Recognition of an mRNA interferase by a designed minibinder

A tyrosine projects from a strand of the target, an mRNA interferase from Paenibacillaceae, offering a partner an aromatic ring to lie against and a hydroxyl for hydrogen bonding. The site around it includes neighboring strands, several loops and an N-terminal helix. The binder is a helical miniprotein of 85 residues. All structures and binding effects described here are computed, and none has been tested by experiment.

Target sequence: MAQIIDWLQTERTIQRGELYLCDLPAERGSVQSKYRPVIILQNNTGNRHSPTTLIAPLTRQNKPLPTHVHLREGIAGLLYDSHVLCEQIRTIDKSCLAKYIGKIDFDTEEFRNIEKSILISLGFK

Starting binder sequence: GLSAEERAEIFAKRAFEGKRKLAAKRGLPPPTPEEFDLLAAAFRQTRTVKQANDVVLNFLPLAVDDAEIDFMNDFSREAQRVFAQ

Predicted starting complex, target first:
Amino acid sequence: MAQIIDWLQTERTIQRGELYLCDLPAERGSVQSKYRPVIILQNNTGNRHSPTTLIAPLTRQNKPLPTHVHLREGIAGLLYDSHVLCEQIRTIDKSCLAKYIGKIDFDTEEFRNIEKSILISLGFK
Amino acid sequence: GLSAEERAEIFAKRAFEGKRKLAAKRGLPPPTPEEFDLLAAAFRQTRTVKQANDVVLNFLPLAVDDAEIDFMNDFSREAQRVFAQ
Repeated sequence: MAQIIDWLQTERTIQRGELYLCDLPAERGSVQSKYRPVIILQNNTGNRHSPTTLIAPLTRQNKPLPTHVHLREGIAGLLYDSHVLCEQIRTIDKSCLAKYIGKIDFDTEEFRNIEKSILISLGFK
Repeated sequence: GLSAEERAEIFAKRAFEGKRKLAAKRGLPPPTPEEFDLLAAAFRQTRTVKQANDVVLNFLPLAVDDAEIDFMNDFSREAQRVFAQ
């Protein structure tokens, strides 16, 4: 049975750079899934055709690392300063994405910083 | 355990009070009794924690912030407890 809630809202195709509230699956040693904001990092061809996507979570905690990217409050609909944890990139099932928050445009310094931090996380320059 | 009707009432009361509190914090009007009835009807269709969480997420048309995230995590924990009964 399709959920009644799915019938009440417009289906959206996810896009790279979008922020969602996400029901992140439980990890080893964790009892429960946890809702956290995430950014979509997968290319849009993958976003159209795959049941999964690639994300990085956001946190309000400021732990200064080269793989953490500061997003000022107001960017992409964020109500508070937030930090993208680019070293925590992971694959999730799209069904874990819950509520759209906003989008960071590709032509922004914020998005370029995220790209640099992903490269650092993966051992590139 | 609990019937679908009993679960629906527990969830609807919790989600309705959560929306009322979030709306008050943001200066928005509180949810209406008609919204409660729709909410209860939606929860009667749920069979899993994920489905119950999805009902709440669609019921809360407010901006995503820490209060909403905290509420969602608290709701999810209670839903897990209720479905375990």

In the starting model that tyrosine, target Tyr35, is surrounded by Asn53 and Leu57 from the binder's third helix and Met72 and Asn73 from its fourth. The loop joining these helices runs past target Lys99 and Leu79. Each candidate below makes one or two substitutions in the working design, meaning the best binder so far, and is compared with it.

With Asp66 to Phe and Ser76 to Lys, both in the fourth helix, the predicted affinity for the target rises. Position 66 gives up a salt bridge to target Arg60 but still lies against that residue and Tyr80, now with an aromatic ring. Ser76 only grazes target Tyr35, whereas the longer lysine rests on it, pairs with target Asp23 and hydrogen bonds to the side chain and backbone of Ser33. The gain cannot be apportioned between the substitutions, and both are kept.

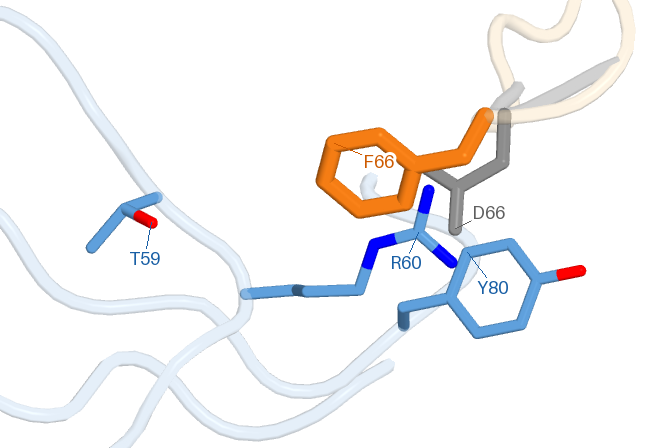
Asp66 to Phe beside target Thr59, Arg60 and Tyr80, with the old side chain gray, the new one orange and target residues blue. Here and below, any dashes link polar atoms that lie close in one sampled model; the discussion ignores those that don't recur across predictions.

Asn53 to Tyr is predicted to weaken binding greatly. The asparagine, in the third helix, touches target Tyr35 and hydrogen bonds to it, while the tyrosine variant cannot be placed reliably on the target. There is probably too little room here for a second ring, and Asn53 stays.

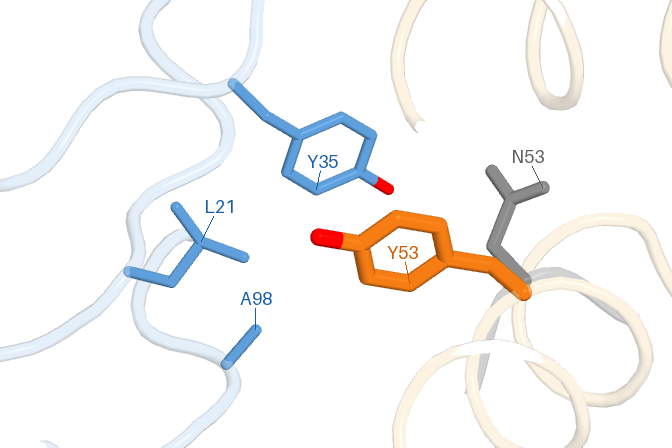
Asn53 to Tyr, with target Leu21, Tyr35 and Ala98.

In the calculations, Asp65 to Glu with Ile69 to Leu weakens binding. Loop residue 65 keeps its contact with target Tyr80 but loses Leu79. In the fourth helix, Ile69 meets target Leu21, Tyr35 and Pro37, whereas leucine reaches only Leu21. The branching of isoleucine may fit this patch better, although either substitution could be responsible. Neither is kept.

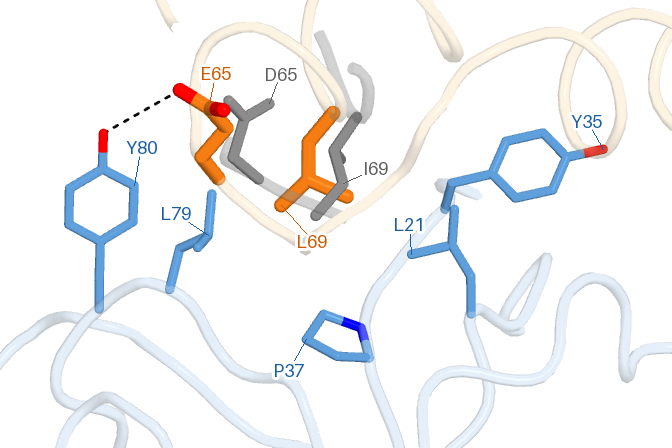
Ile69 to Leu and Asp65 to Glu, with target Leu21, Tyr35, Pro37, Leu79 and Tyr80.

For the Met72 to Leu candidate, modeled affinity stays about level. Either side chain gives target Tyr35 a nonpolar neighbor on the fourth helix. Binder Asn53 loses its hydrogen bond to that tyrosine and binder Val55 its contact with target Leu8, at no evident net cost. The working design retains methionine.

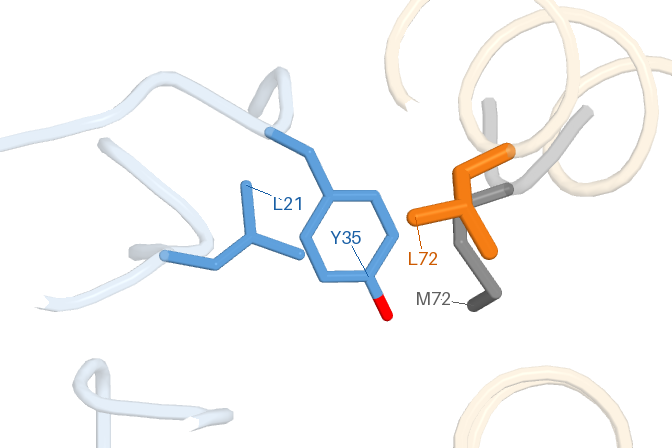
Met72 to Leu, with target Leu21 and Tyr35.

With Glu68 to Leu, the computed affinity rises. This fourth-helix substitution removes a salt bridge to target Lys99, and the leucine finds no consistent partner, so the contacts do not explain the gain. Exposed salt bridges often barely repay the cost of shedding water, which may be the case here. Leu68 is carried forward.

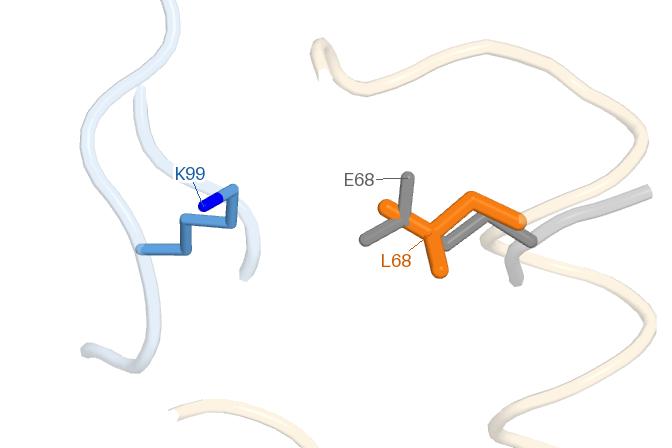
Glu68 to Leu, with target Lys99.

Asp54 to Trp with Leu60 to Trp leaves predicted binding essentially unchanged. On the third helix, Asp54 touches only target Leu8, while tryptophan also covers Ile4 and Trp7. Loop residue 60 merely brushes target Lys99 in either form, and binder Lys50 gains a hydrogen bond to the backbone of target Ser95. The added contact brings no clear benefit, and the pair is set aside.

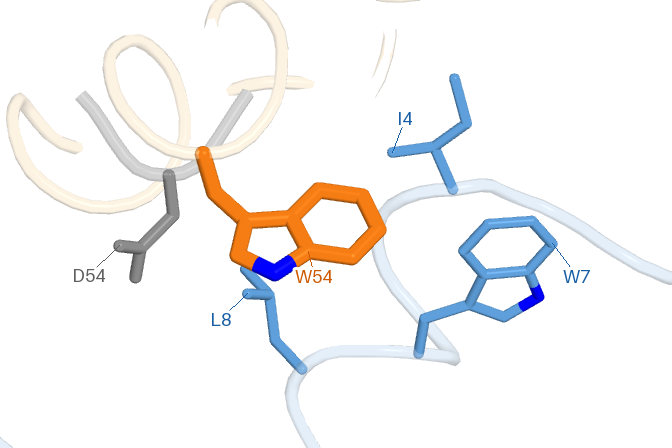
Asp54 to Trp, with target Ile4, Trp7 and Leu8.

In the models, Lys76 to Ile weakens binding sharply. The salt bridge to target Asp23, the hydrogen bonds to Ser33 and the contact with Tyr35 all vanish, leaving a faint touch on Ser33. A short, nonpolar side chain has neither the reach nor the charged tip for these interactions. This single substitution shows the lysine's importance to the modeled complex, and it remains.

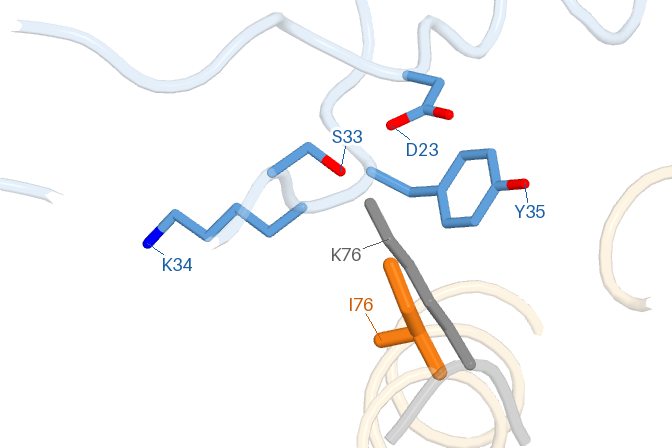
Lys76 to Ile, with target Asp23, Ser33, Lys34 and Tyr35.

For the Gln80 to Glu candidate, expected affinity is about that of the working design. A hydrogen bond from the fourth helix to target Gln32 fades to a marginal contact, while binder Ala42 comes against target Ile4. That peripheral bond appears to be worth little. Gln80 is left in place.

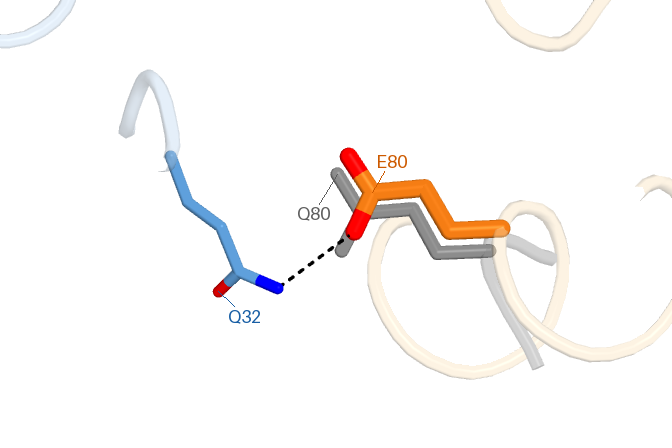
Gln80 to Glu, with target Gln32.

With Gln45 to Met and Asp54 to Val, predicted affinity stays roughly where it is. On the second helix, methionine extends the glutamine's contact with target Ile4 to Met1 and Leu8, and binder Leu38 and Ala42 also meet the target's N-terminal helix. Valine only skims target Trp7 and Leu8, where aspartate rests against Leu8. More nonpolar contact with this helix again yields no net gain, and neither substitution is adopted.

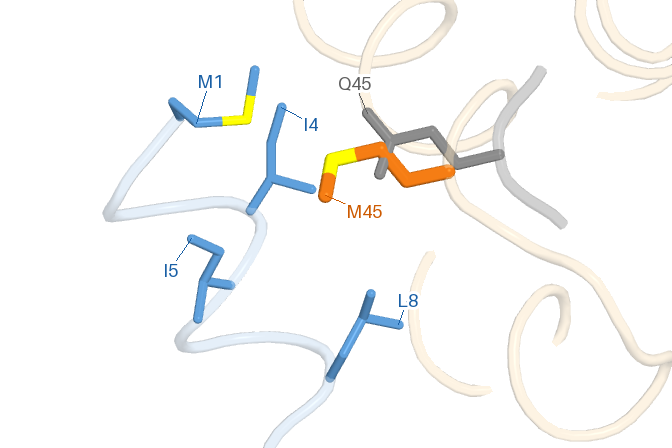
Gln45 to Met, with target Met1, Ile4, Ile5 and Leu8.

Leu57 to Gly strengthens binding in the model. The leucine, in the third helix, lies against target Ala98; with glycine the binder shifts and position 57 makes a backbone hydrogen bond to target Lys99. Binder Leu39 and Ala42 now reach target Trp7 and Leu8, respectively, and binder Lys50 bonds to the backbone of target Leu97. Removing the side chain plausibly lets the two proteins settle closer together. Gly57 joins the working design.

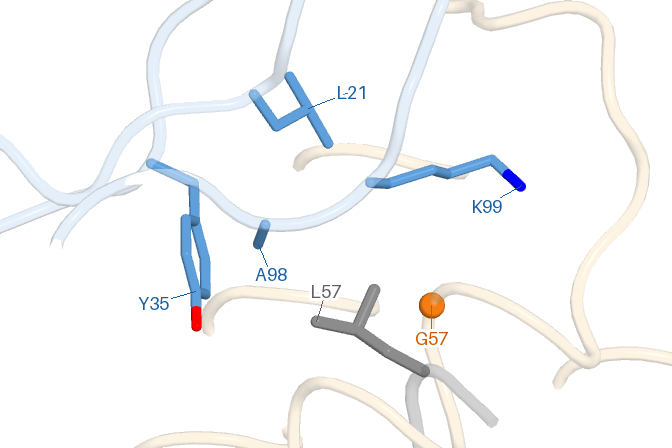
Leu57 to Gly, with target Leu21, Tyr35, Ala98 and Lys99.

By calculation, Leu38 to Met with Lys50 to Ser weakens binding severely. Residue 38, in the second helix, leaves target Trp7 for Met1. In the third helix, serine seems too short to replace the lysine's contact with target Ser95 or its bond to the Leu97 backbone. Binder Ala42 also loses target Leu8. Either substitution may account for the loss, and both are dropped.

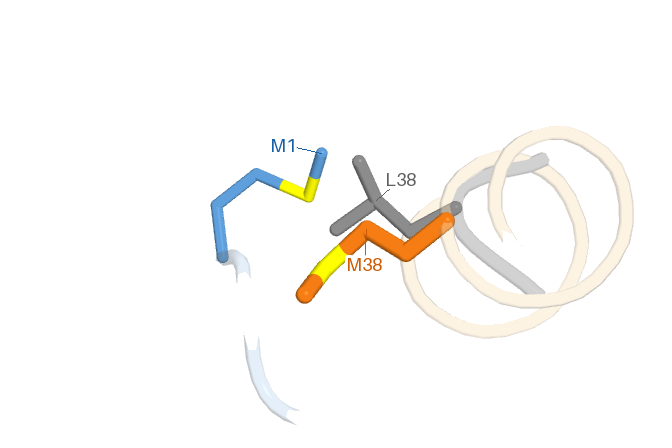
Leu38 to Met near target Met1, with the old binder laid onto the new pose.

For the candidate combining Val64 to Asp and Ile69 to Trp, predicted affinity falls steeply, and no dependable bound arrangement emerges. Val64 normally pairs its loop backbone with that of target Gly77 and Leu79 and sits among Leu78, Lys99 and Ile101. Binder Ile69 fits against target Leu21, Pro37 and Tyr80. A charge in the first, largely nonpolar niche or a bulky ring in the second could each disrupt the fit. The working design is unchanged.

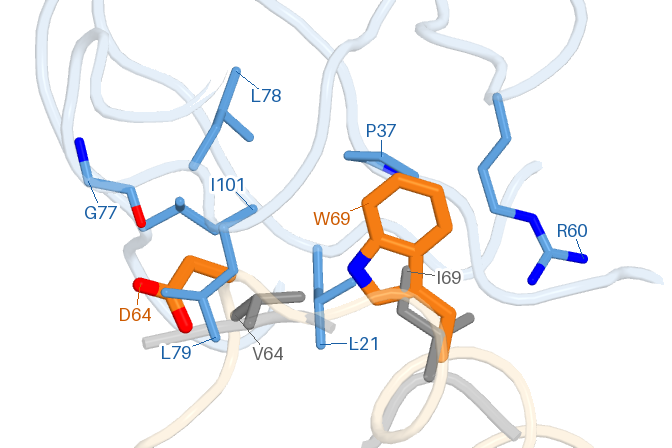
Val64 to Asp and Ile69 to Trp, with target Leu21, Pro37, Arg60, Gly77, Leu78, Leu79 and Ile101.

With Leu62 to Gly and Asn73 to Asp, modeled affinity rises. Loop residue 62 touches the target only lightly, adding Gly77 and Tyr100 to Lys99 and Ile101. In the fourth helix, aspartate preserves the asparagine's contacts with target Lys34 and Tyr35, including the hydrogen bond to the Tyr35 backbone. Binder Ile69 gains packing against that tyrosine as Asn53 loses it. A more pliable loop or a negative charge near target Lys34 might help, but the contacts do not settle the matter. Both substitutions are kept.

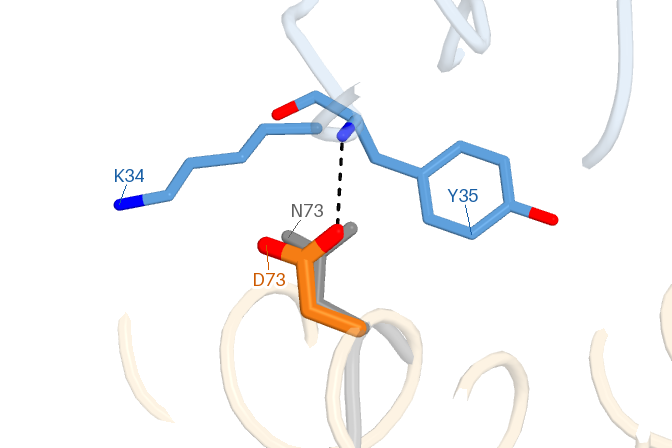
Asn73 to Asp, with target Lys34 and Tyr35.

Asn53 to His with Phe59 to Met, both in the third helix, is expected to weaken binding greatly. Histidine still hydrogen bonds to target Tyr35 and methionine still meets target Trp7, though binder Ile69 loses target Pro37. These modest differences hardly explain so large a fall. Crowding at position 53 and loss of the ring at 59 are both possible causes. The pair is discarded.

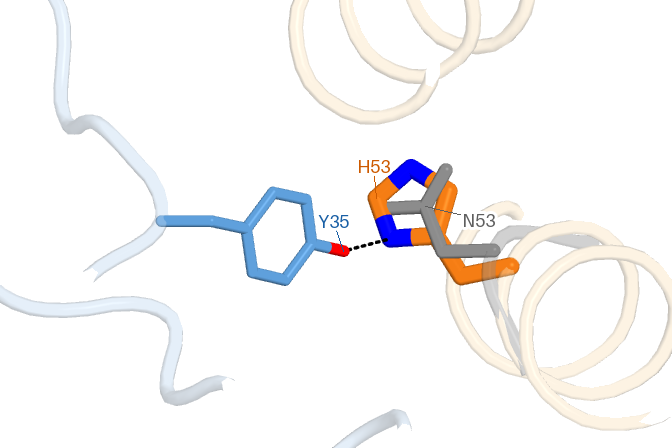
Asn53 to His, with target Tyr35.

In the predictions, Ala42 to Val with Phe59 to Lys makes binding much weaker. Valine, on the second helix, trades the alanine's contact with target Leu8 for a slight one with Ile4, and lysine replaces the ring against target Trp7. The binder shifts: its Leu39 leaves target Trp7, its Lys50 leaves target Ser95 and Leu97, and its Arg26 approaches the like charge of target Arg60. New contacts from binder Gln45 and Gln51 apparently fail to compensate, and neither substitution is retained.

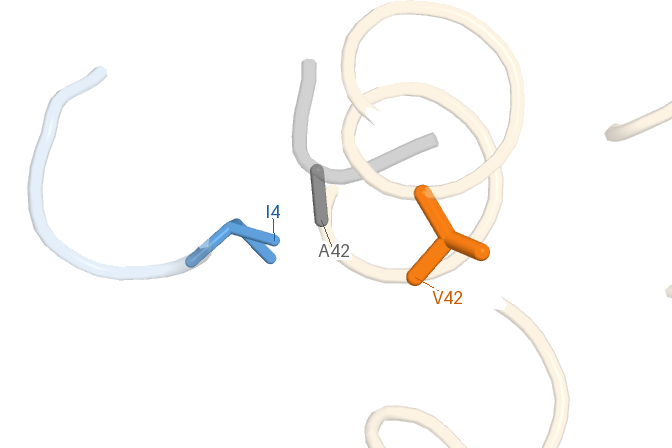
Ala42 to Val near target Ile4, with the old binder laid onto the new pose.

For the Glu35 to Met and Val55 to Asp candidate, computed affinity drops far below that of the working design. Beforehand, Glu35 in the second helix lies against target Trp7, and Val55 in the third just reaches it. The variant has no trustworthy placement, so the cause is uncertain; a charge at 55 might disturb the packing of the binder's own helices. The original residues stay.

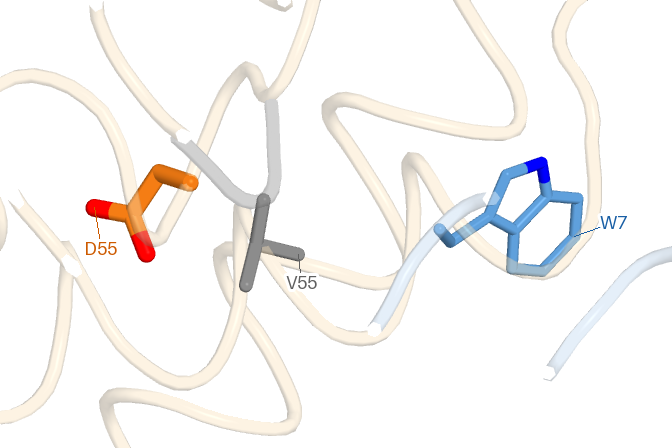
Val55 to Asp near target Trp7, with the variant laid onto the earlier design's pose.

With Val64 to Phe and Met72 to Arg, predicted affinity falls sharply, and the position of the binder becomes uncertain. Phenylalanine may overfill the valine's niche among target Leu78, Lys99 and Ile101, while arginine brings a charge where methionine covers target Tyr35. Their effects cannot be separated, and both are rejected.

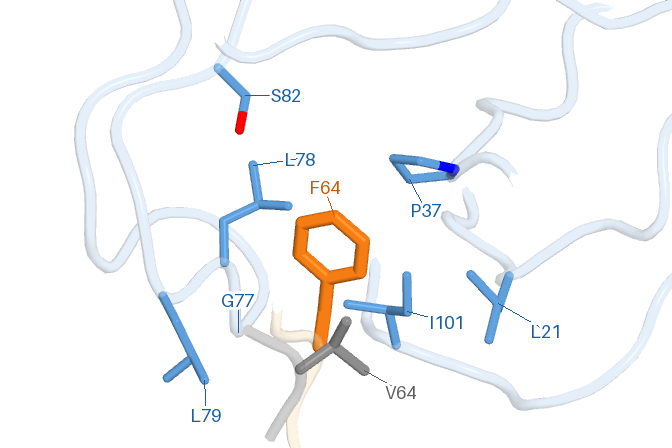
Val64 to Phe, with target Leu21, Pro37, Gly77, Leu78, Leu79, Ser82 and Ile101.

The best design overall carries Leu57 to Gly, Leu62 to Gly, Asp66 to Phe, Glu68 to Leu, Asn73 to Asp and Ser76 to Lys. It is predicted to bind far more strongly than the starting design, and its interface is modeled with confidence.

Final binder sequence: GLSAEERAEIFAKRAFEGKRKLAAKRGLPPPTPEEFDLLAAAFRQTRTVKQANDVVGNFLPGAVDFALIDFMDDFKREAQRVFAQ

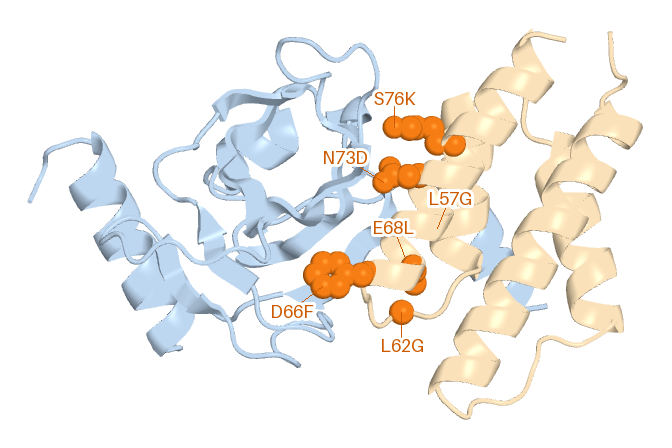
The whole final complex, with the target pale blue, the binder pale orange and side chains that differ from the start as orange spheres.

The predictions favor a binder that encloses target Tyr35 without crowding it: a small polar asparagine at 53, isoleucine at 69, methionine or leucine at 72, and a partner for the tyrosine's backbone, such as aspartate, at 73. Lysine at 76, reaching target Asp23 and Ser33, is among the clearest preferences. Along target Lys99 they favor backbone hydrogen bonding, with glycine at 57 and leucine over glutamate at 68. A compact valine at 64 holds the loop against the target, while Gly62 and Phe66 are supported only as members of pairs. On the other flank, the favored design keeps Leu38 and Phe59 against target Trp7, a small Ala42 against target Leu8, and Lys50 bonded to the backbone of target Leu97, again on evidence from paired substitutions.

The predictions disfavor a ring at 53 and a short nonpolar residue at 76. Less certainly, they warn against bulk or charge at 64, a different shape at 69, and charge at 55, 59 or 72. Larger nonpolar side chains at 45 or 54 add contact with the target's N-terminal helix but, in the pairs tried, no predicted affinity.